Editing a nanobody against a bacterial VOC domain-containing protein

A tryptophan on a helix near the C-terminal end is the landmark of this site on the target, a bacterial VOC domain-containing protein. Around it lie hydrophobic side chains, an arginine, a histidine and, farther along the surface, a pair of glutamates. The binder is a nanobody (VHH). Every structure here is a model, and each gain, loss or lack of effect is a computational estimate, not a measurement.

Target sequence: MIRHISAIAEVVDDVDAAVEFYRDVLGLTVEHKPGGYYATVEIAGALHFSIWSRSAAAEATFGDRAAVDRIPLGFSVEFEVDSVNDATDAIGERRWDVVQSPKTESWGQSTSRFMLPSGMLGGFSETPWARRISQDLKATSE

Starting nanobody: EVQLVESGGGLVQAGGSLRLSCVASGITVRMATLAWYRQPPGNERDWVATIVKQFRVYADSVKGRFTVSRDNAKNTLYLQMNSLEPEDTATYYCWDHNFKIWGQGTLVTVSS

Backbone model:
């Protein structure tokens, strides 16, 4: 079951250059480390909106920062799901290729990744606190 | 560089209250996704509470007793802990989700 979009990232070769566009041309607040692989964009409507280096996406997906040719440039989307294992199995049974099998991090987040029909990077995430967001949304509906 | 520094831990009697602080540098608390985790003695680190955008979410074991908040002017995350019980004894850690950074932890001991 897909719950919500957990993250949107623009995957780029040059994070510093992309930061200049979002900050200086679009006028958004951006937090980044110069020369870093990742930047956070403050914007309503997304839990997380970021700029993500192609090389860091290759590391996250394939365990190999040099595997950039396998990571498309463009927008990546992560879908928060009830179970990354189940969601990943379901798309595999429907003959959709998975490019990163499920893995779980020490903070309890699990991820998997696949290519979207457009050829762009997509994925599933399962985050310890994410199921609580849906409950809080219901609690704050008045 | 990104740093998270917790403080406010200590010894407290059951039923008591304590407020933990996590002072951030190198990131802006207003923009961050920040969480509290705790590690009871001899156990794994467990999620406690998260602040993300307008959402404040809690583990079932602390809901109603603990409140997470932030002060953007001081760049600080807080955890207000009320109605403390001995099973709340743990080292409490601040966590930044975006940059994957842990604080050093602060020990809370709840005596019977």
């Amino acid at each position: 079951m897909i719950r919500h979009i957990s993250a949107i990232a623009e995957v780029v070769d040059d994070v510093d250059a992309a930061v200049e566009f979002y900050r200086d041309v679009l006028g958004l607040t951006v937090e980044h480390k110069p020369g870093g692989y990742y930047a956070t964009v403050e914007i309503a409507g997304a839990l997380h909106f970021s700029i993500w280096s192609r090389s860091a996406a290759a590391e996250a997906t394939f365990g190999d920062r040099a595997a950039v040719d396998r990571i498309p440039l463009g927008f990546s989307v992560e879908f928060e799901v009830d179970s990354v294992n189940d969601a990943t199995d379901a798309i595999g049974e429907r003959r959709w290729d998975v490019v990163q099998s499920p893995k779980t991090e020490s903070w309890g987040q699990s991820t998997s990744r696949f290519m979207l029909p457009s050829g762009m990077l997509g994925g599933f995430s399962e985050t310890p606190w994410a199921r609580r967001i849906s409950q809080d949304l219901k609690a704050t509906s008045e | 560089e990104v740093q998270l520094v917790e403080s406010g831990g200590g010894l407290v009697q059951a039923g008591g209250s304590l407020r933990l602080s996590c002072v951030a540098s190198g990131i802006t608390v207003r923009m961050a996704t920040l969480a509290w985790y705790r590690q009871p003695p001899g156990n794994e680190r467990d999620w406690v509470a998260t602040i993300v955008k307008q959402f404040r979410v809690y583990a079932d074991s602390v809901k109603g007793r603990f409140t997470v908040s932030r002060d953007n002017a001081k760049n600080t995350l807080y955890l207000q802990m009320n109605s403390l019980e001995p099973e709340d004894t743990a080292t409490y850690y601040c966590w930044d989700h975006n940059f994957k950074i842990w604080g050093q932890g602060t020990l809370v001991t709840v005596s019977s």

Residues are numbered sequentially along each chain, not by an antibody scheme. The tryptophan is the target's Trp129, and in the starting model the binder's Thr33, Trp47, Thr50 and His97 all rest against it. CDR1 reaches the target's Glu31 and Glu42, CDR2 covers its Leu47 and the helical stretch from Arg132 to Leu137, and CDR3 and framework residues gather around its Trp107. Each round edits the current lead, meaning the best design so far, and is compared with it.

1. Arg30→Met/Thr33→Ile, both in CDR1, is predicted to destabilize the complex severely. In the starting design, Arg30 forms a salt bridge with the target's Glu42, while Thr33 hydrogen-bonds to the target's His48 and lies against Trp129. Methionine has no charge and isoleucine no hydroxyl, so neither can keep the polar interaction it replaces. That is a plausible cause, but the variant cannot be placed reliably on the target and the blame cannot be divided. The starting design stays.

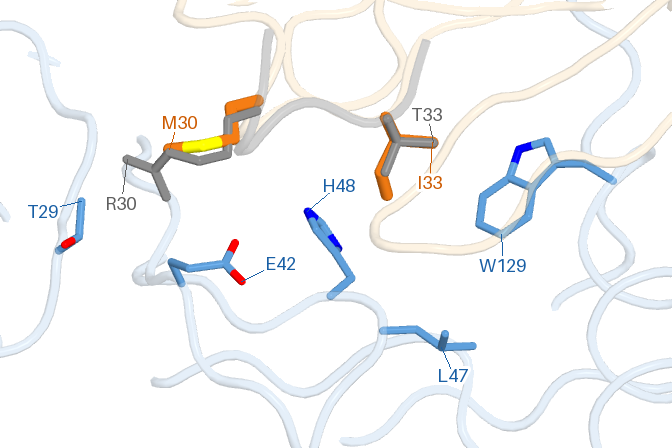
Arg30→Met/Thr33→Ile near the target's Glu42, His48 and Trp129, with old side chains in gray, new ones in orange and target residues in blue. In every panel, a dashed line is a polar contact in that particular model; the text goes by what most predictions agree on, which may be fewer bonds.

2. Phe55→Ile/Arg56→Glu, in CDR2, is inferior by the score. Phe55 spreads its ring across the target's Leu47, Ile133, Asp136 and Leu137, whereas the smaller isoleucine reaches only Ile133. Arg56 has no stable partner, and the glutamate grazes the target's Asp136, which carries the same charge. Lost hydrophobic coverage and mild repulsion may both contribute. New contacts elsewhere, including a hydrogen bond from the binder's Asn98 to the target's Thr40, do not compensate, and the pair is dropped.

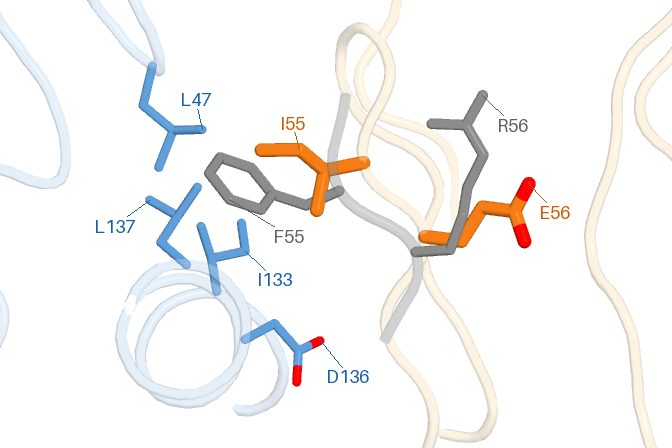
Phe55→Ile/Arg56→Glu with the target's Leu47, Ile133, Asp136 and Leu137.

3. With His97→Leu/Asn98→Gly in CDR3, the modelled interface deteriorates sharply. Before the edits, His97 sits against the target's Trp129 and Asn98 against its Tyr38. Afterwards there is no trustworthy binding geometry to inspect. Leucine lacks the flat ring of histidine, and glycine removes a side chain while loosening the backbone, so either could unsettle the loop. Neither is kept.

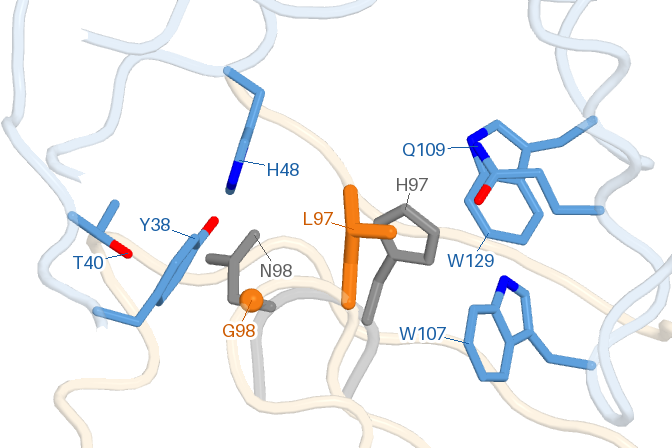
His97→Leu/Asn98→Gly near the target's Tyr38, Thr40, His48 and Trp129.

4. Val52→Leu, in CDR2, is predicted to improve binding. Valine only skims the target's Leu47, His48, Trp129 and Ile133. Leucine reaches one carbon farther and settles against Leu47, His48 and Ile133. Since this is a single edit, the credit is its own, and the likely reason is that it fills a mostly hydrophobic gap that valine leaves open. This variant becomes the current lead.

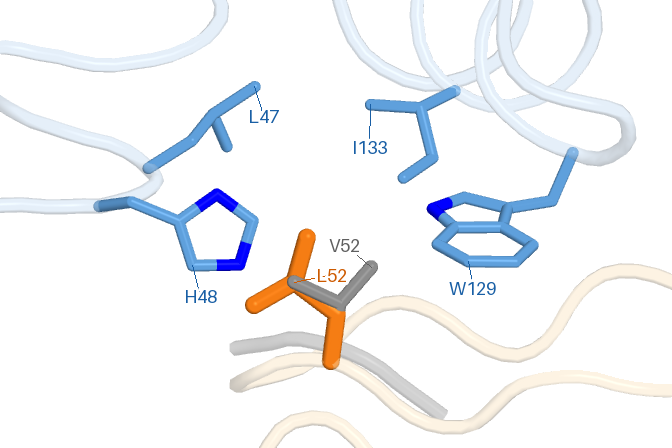
Val52→Leu among the target's Leu47, His48, Trp129 and Ile133.

5. Phe55→Ser/Tyr58→Lys/Ala59→Val, all in CDR2, is predicted to be very harmful. The model no longer finds a convincing placement, so only the old contacts offer clues. Serine is too small and polar to replace Phe55 on the hydrophobic patch around the target's Ile133. Tyr58 hydrogen-bonds to the target's Arg132 through its backbone, which lysine could also do, though it would bring a positive charge near that arginine. Ala59 only brushes Arg132. Losing the ring at 55 is a reasonable suspect, but it is not isolated here, and all three edits are discarded.

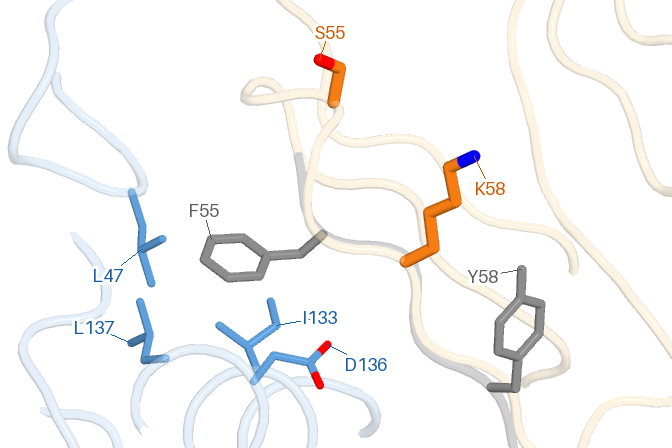
Phe55→Ser and Tyr58→Lys, with the variant laid onto the earlier design's pose, beside the target's Leu47, Ile133, Asp136 and Leu137.

6. Met31→Asp/Thr50→Leu/Phe55→Tyr is predicted to impair binding. In CDR1, Met31 lies across the target's Thr29, Glu31 and Glu42. Aspartate puts a negative charge beside both glutamates, and the neighbouring salt bridge from the binder's Arg30 to Glu42 disappears. The CDR2 edits look milder: Leu50 still contacts the target's Trp129, and Tyr55 keeps Ile133, Asp136 and Leu137 while losing Leu47. Charge repulsion is the most obvious explanation, although the other edits may share in the loss. The current lead stands.

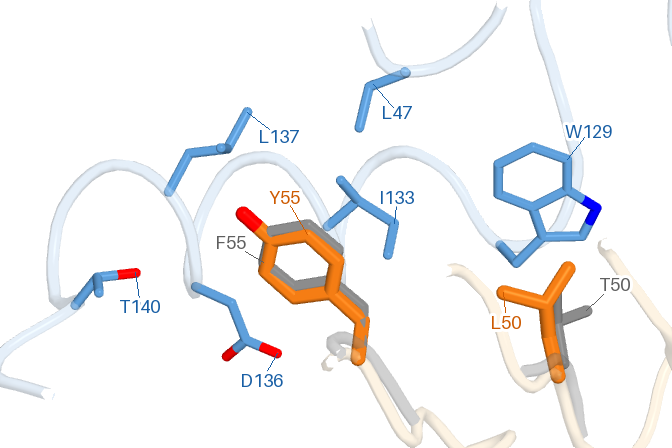
Thr50→Leu and Phe55→Tyr with the target's Leu47, Trp129, Ile133, Asp136 and Leu137.

7. Ile27→Arg/Val57→Leu is superior by the score. In CDR2, Val57 contacts the target's Trp129 and Arg132, and the longer leucine keeps both while adding Ile133. In CDR1, Arg27 brings a positive charge near the target's Glu31, though in this model it only grazes that residue and Thr40. The binder's Met31 gives up its contact with the target's Thr29. Fuller packing on the helix and a better charge match could each help, and both edits are carried forward.

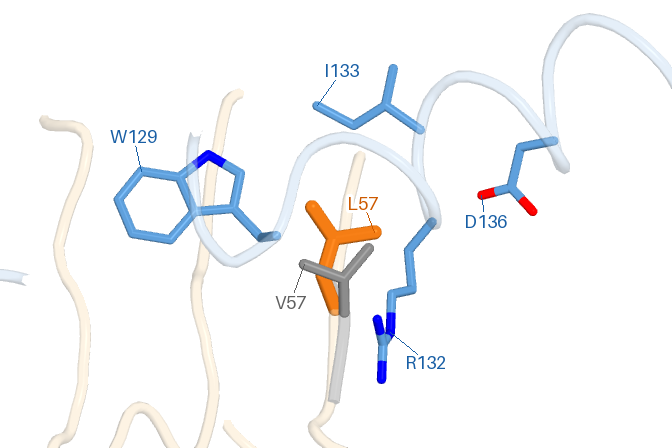
Val57→Leu against the target's Trp129, Arg132, Ile133 and Asp136.

8. Thr50→Tyr, alone in CDR2, is predicted to destabilize the complex greatly. Threonine rests on the target's Trp129, and tyrosine keeps that contact and even adds a hydrogen bond to it, so the contacts do not explain the result. One possibility is that a bulky ring fits poorly in the crowded space around Trp129. That would be consistent with the larger leucine appearing in the losing variant of round 6. Thr50 stays.

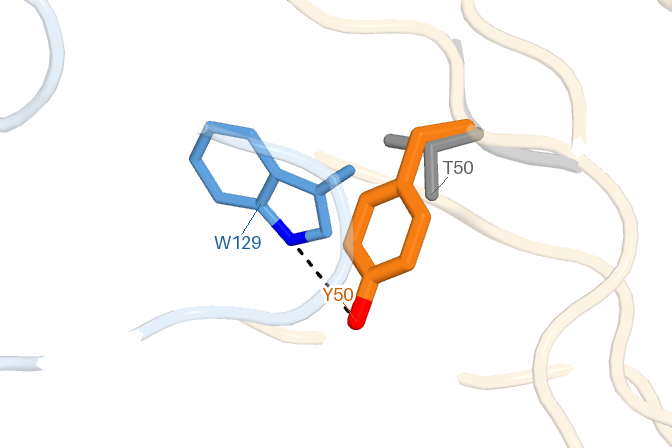
Thr50→Tyr beside the target's Trp129.

9. Lys53→Asp, also in CDR2, is far inferior by the score. The lysine lies along the target's Leu47 and hydrogen-bonds to the backbone of Ile43 and Ala46. Aspartate is short and cannot donate hydrogen bonds to backbone carbonyls, and it makes no lasting contact at all. The target's His48 also changes partners, leaving the binder's Thr33 for Asn98. This loop of the target appears to need a long side chain with a positive, hydrogen-donating tip, and Lys53 is retained.

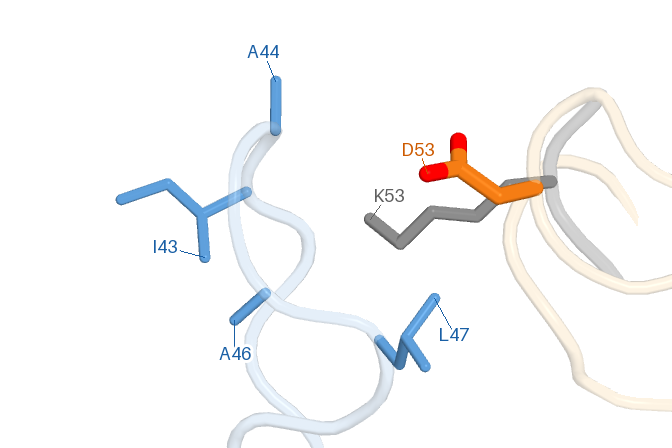
Lys53→Asp at the target loop containing Ile43, Ala44, Ala46 and Leu47.

10. With Gly26→Leu/Arg56→Leu/Tyr58→Val, the modelled interface improves. The edited residues do little directly. Leu26 in CDR1 and Leu56 in CDR2 lightly touch the target's Glu31 and Asp136, respectively, where their predecessors have no stable contact. Val58 keeps the backbone hydrogen bond to the target's Arg132, which evidently does not need tyrosine. The larger changes are elsewhere: the binder's Arg27 now forms a salt bridge with Glu31, Val2 meets the target's Pro34, and Met31 regains Thr29, while Thr33 loses its packing against His48. The gain may come from a small shift around CDR1, but no single edit can claim it. All three enter the current lead.

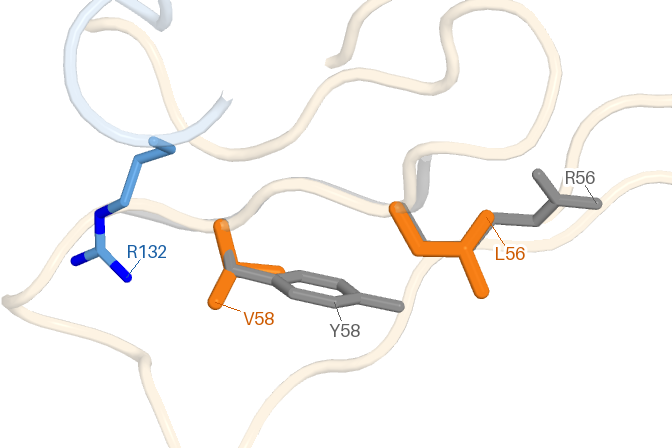
Arg56→Leu and Tyr58→Val, shown with the target's Arg132.

11. Arg30→Asp, in CDR1, is predicted to be harmful. The salt bridge with the target's Glu42 is gone, and aspartate finds no other partner. The damage also spreads: the binder's Thr28 loses its backbone hydrogen bond to Glu31, Met31 leaves Thr29, and Val2 leaves Pro34. Added packing by the binder's Thr33 and His97 does not offset this. As in round 1, the result suggests that a positive charge here helps hold CDR1 on the acidic strand surface and adjoining loop. The edit is rejected.

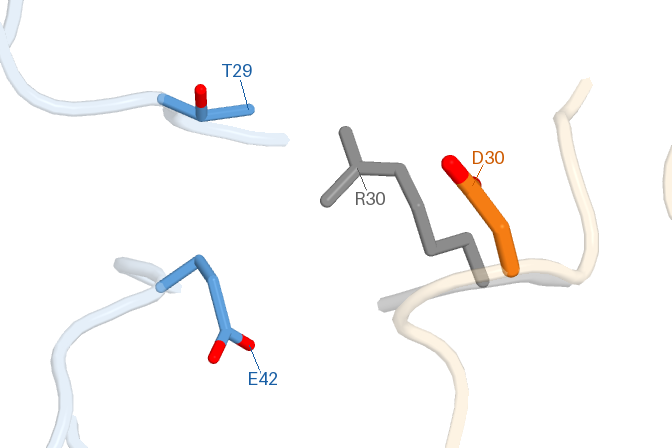
Arg30→Asp near the target's Thr29 and Glu42.

12. Asn98→Leu, in CDR3, is predicted to impair binding. In the current lead, Asn98 is only loosely in touch with the target's Tyr38, Thr40 and His48. Leucine presses on Thr40 and His48, but the binder loses the salt bridge from Arg27 to Glu31, the backbone hydrogen bond from Phe99 to Lys33, and the contact between Val2 and Pro34. Tighter local packing seems to come at the expense of the surrounding interface, so Asn98 stays.

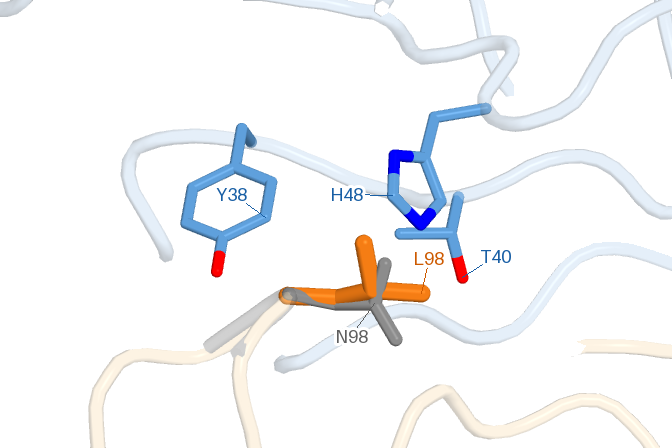
Asn98→Leu with the target's Tyr38, Thr40 and His48.

13. Under Arg27→Ile/His97→Tyr/Asn98→Gly, the modelled interface deteriorates. Restoring isoleucine at 27 removes the salt bridge with the target's Glu31. Tyr97 lies against the target's His48 instead of Trp129, which the binder's Trp95 now contacts, and Gly98 only brushes Tyr38. The binder's Phe99 loses its packing on Glu31 and its backbone hydrogen bond to Lys33, and Val2 again leaves Pro34. Together with rounds 3 and 12, this suggests that the original CDR3 residues help position the loop, though the lost charge may matter too. The current lead is unchanged.

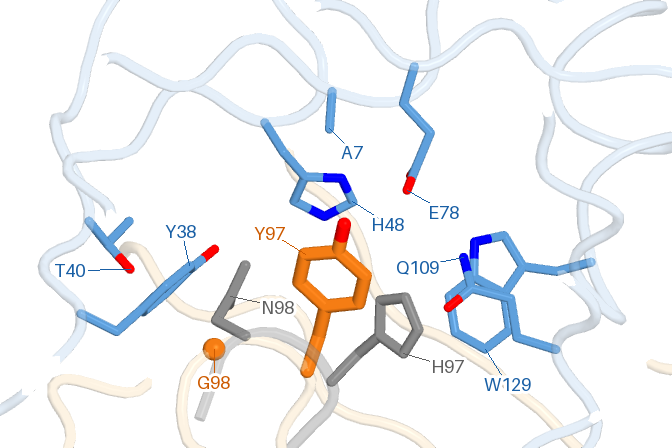
His97→Tyr and Asn98→Gly near the target's Tyr38, Thr40, His48 and Trp129.

14. Phe55→Tyr, this time alone, is predicted to be harmless, scoring about level with the current lead. Phenylalanine here contacts the target's Ile133 and Leu137, and tyrosine keeps both and adds Leu47 and Asp136 without a clear benefit. Either aromatic ring seems able to cover this patch, which makes the other two edits the likelier culprits in round 6. Phe55 remains.

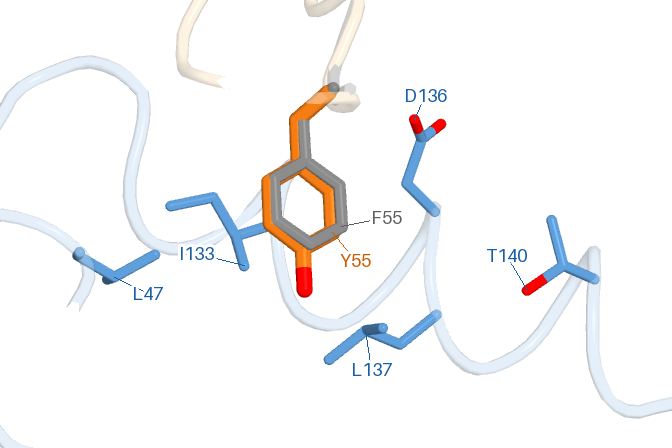
Phe55→Tyr over the target's Leu47, Ile133, Asp136 and Leu137.

15. Arg30→Asn/Leu57→Asn/Phe99→Tyr is predicted to impair binding heavily. Asn30 cannot keep the salt bridge with the target's Glu42, and the polar Asn57 holds on to Arg132 but loses Trp129 and Ile133. In CDR3, Phe99 lies against the target's Glu31, His32, Lys33 and Tyr38 and makes a backbone hydrogen bond to Lys33. Tyrosine keeps only Tyr38, and the hydrogen bond moves there. The binder's Val2 also loses Pro34. All three CDRs give something up, so the large drop may be cumulative, and none of these edits is kept.

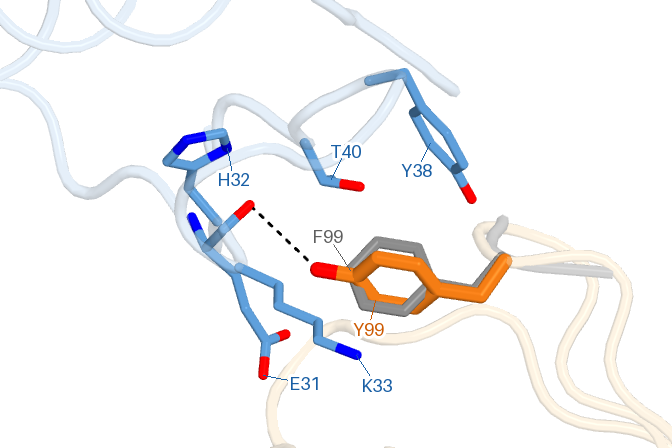
Phe99→Tyr beside the target's Glu31, His32, Lys33, Tyr38 and Thr40.

The best design overall is the one from round 10, which carries Gly26→Leu/Ile27→Arg/Val52→Leu/Arg56→Leu/Val57→Leu/Tyr58→Val. It is far superior to the starting nanobody by the score, and its interface is predicted with confidence.

Final nanobody: EVQLVESGGGLVQAGGSLRLSCVASLRTVRMATLAWYRQPPGNERDWVATILKQFLLVADSVKGRFTVSRDNAKNTLYLQMNSLEPEDTATYYCWDHNFKIWGQGTLVTVSS

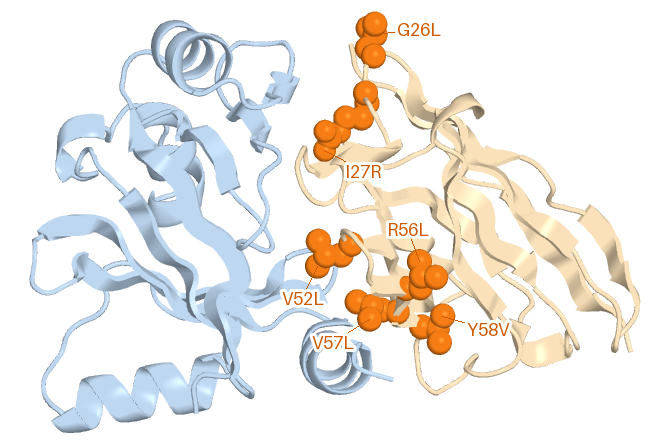
The whole final complex, with the target in pale blue, the binder in pale orange and the side chains that differ from the start as orange spheres.

For this target, the predictions favor positive charge in CDR1, with Arg27 and Arg30 facing the target's Glu31 and Glu42 and an uncharged Met31 lying across both. They favor Lys53 reaching the backbone of the target's Ile43 and Ala46. The hydrophobic surface formed by the target's Leu47, Trp129, Ile133 and Leu137 is best served by leucines at binder positions 52 and 57, an aromatic ring at 55 and a small threonine at 50. The binder's Thr33, His97, Asn98 and Phe99 are best left in place, although only Asn98 is tested alone. Its Tyr37, Trp95, Lys100 and Trp102 around the target's Trp107, and its Trp47 and Asp60 at Arg132, persist from start to finish but are never edited.

The predictions argue against acidic residues at binder positions 30, 31 and 53, a bulky ring at 50 and, more tentatively, a smaller side chain at 55 or a polar one at 57. They also warn against judging an edit by its own new contacts, since extra packing helps where it appears to fill a gap but can cost more than it gains when neighbouring interactions are lost.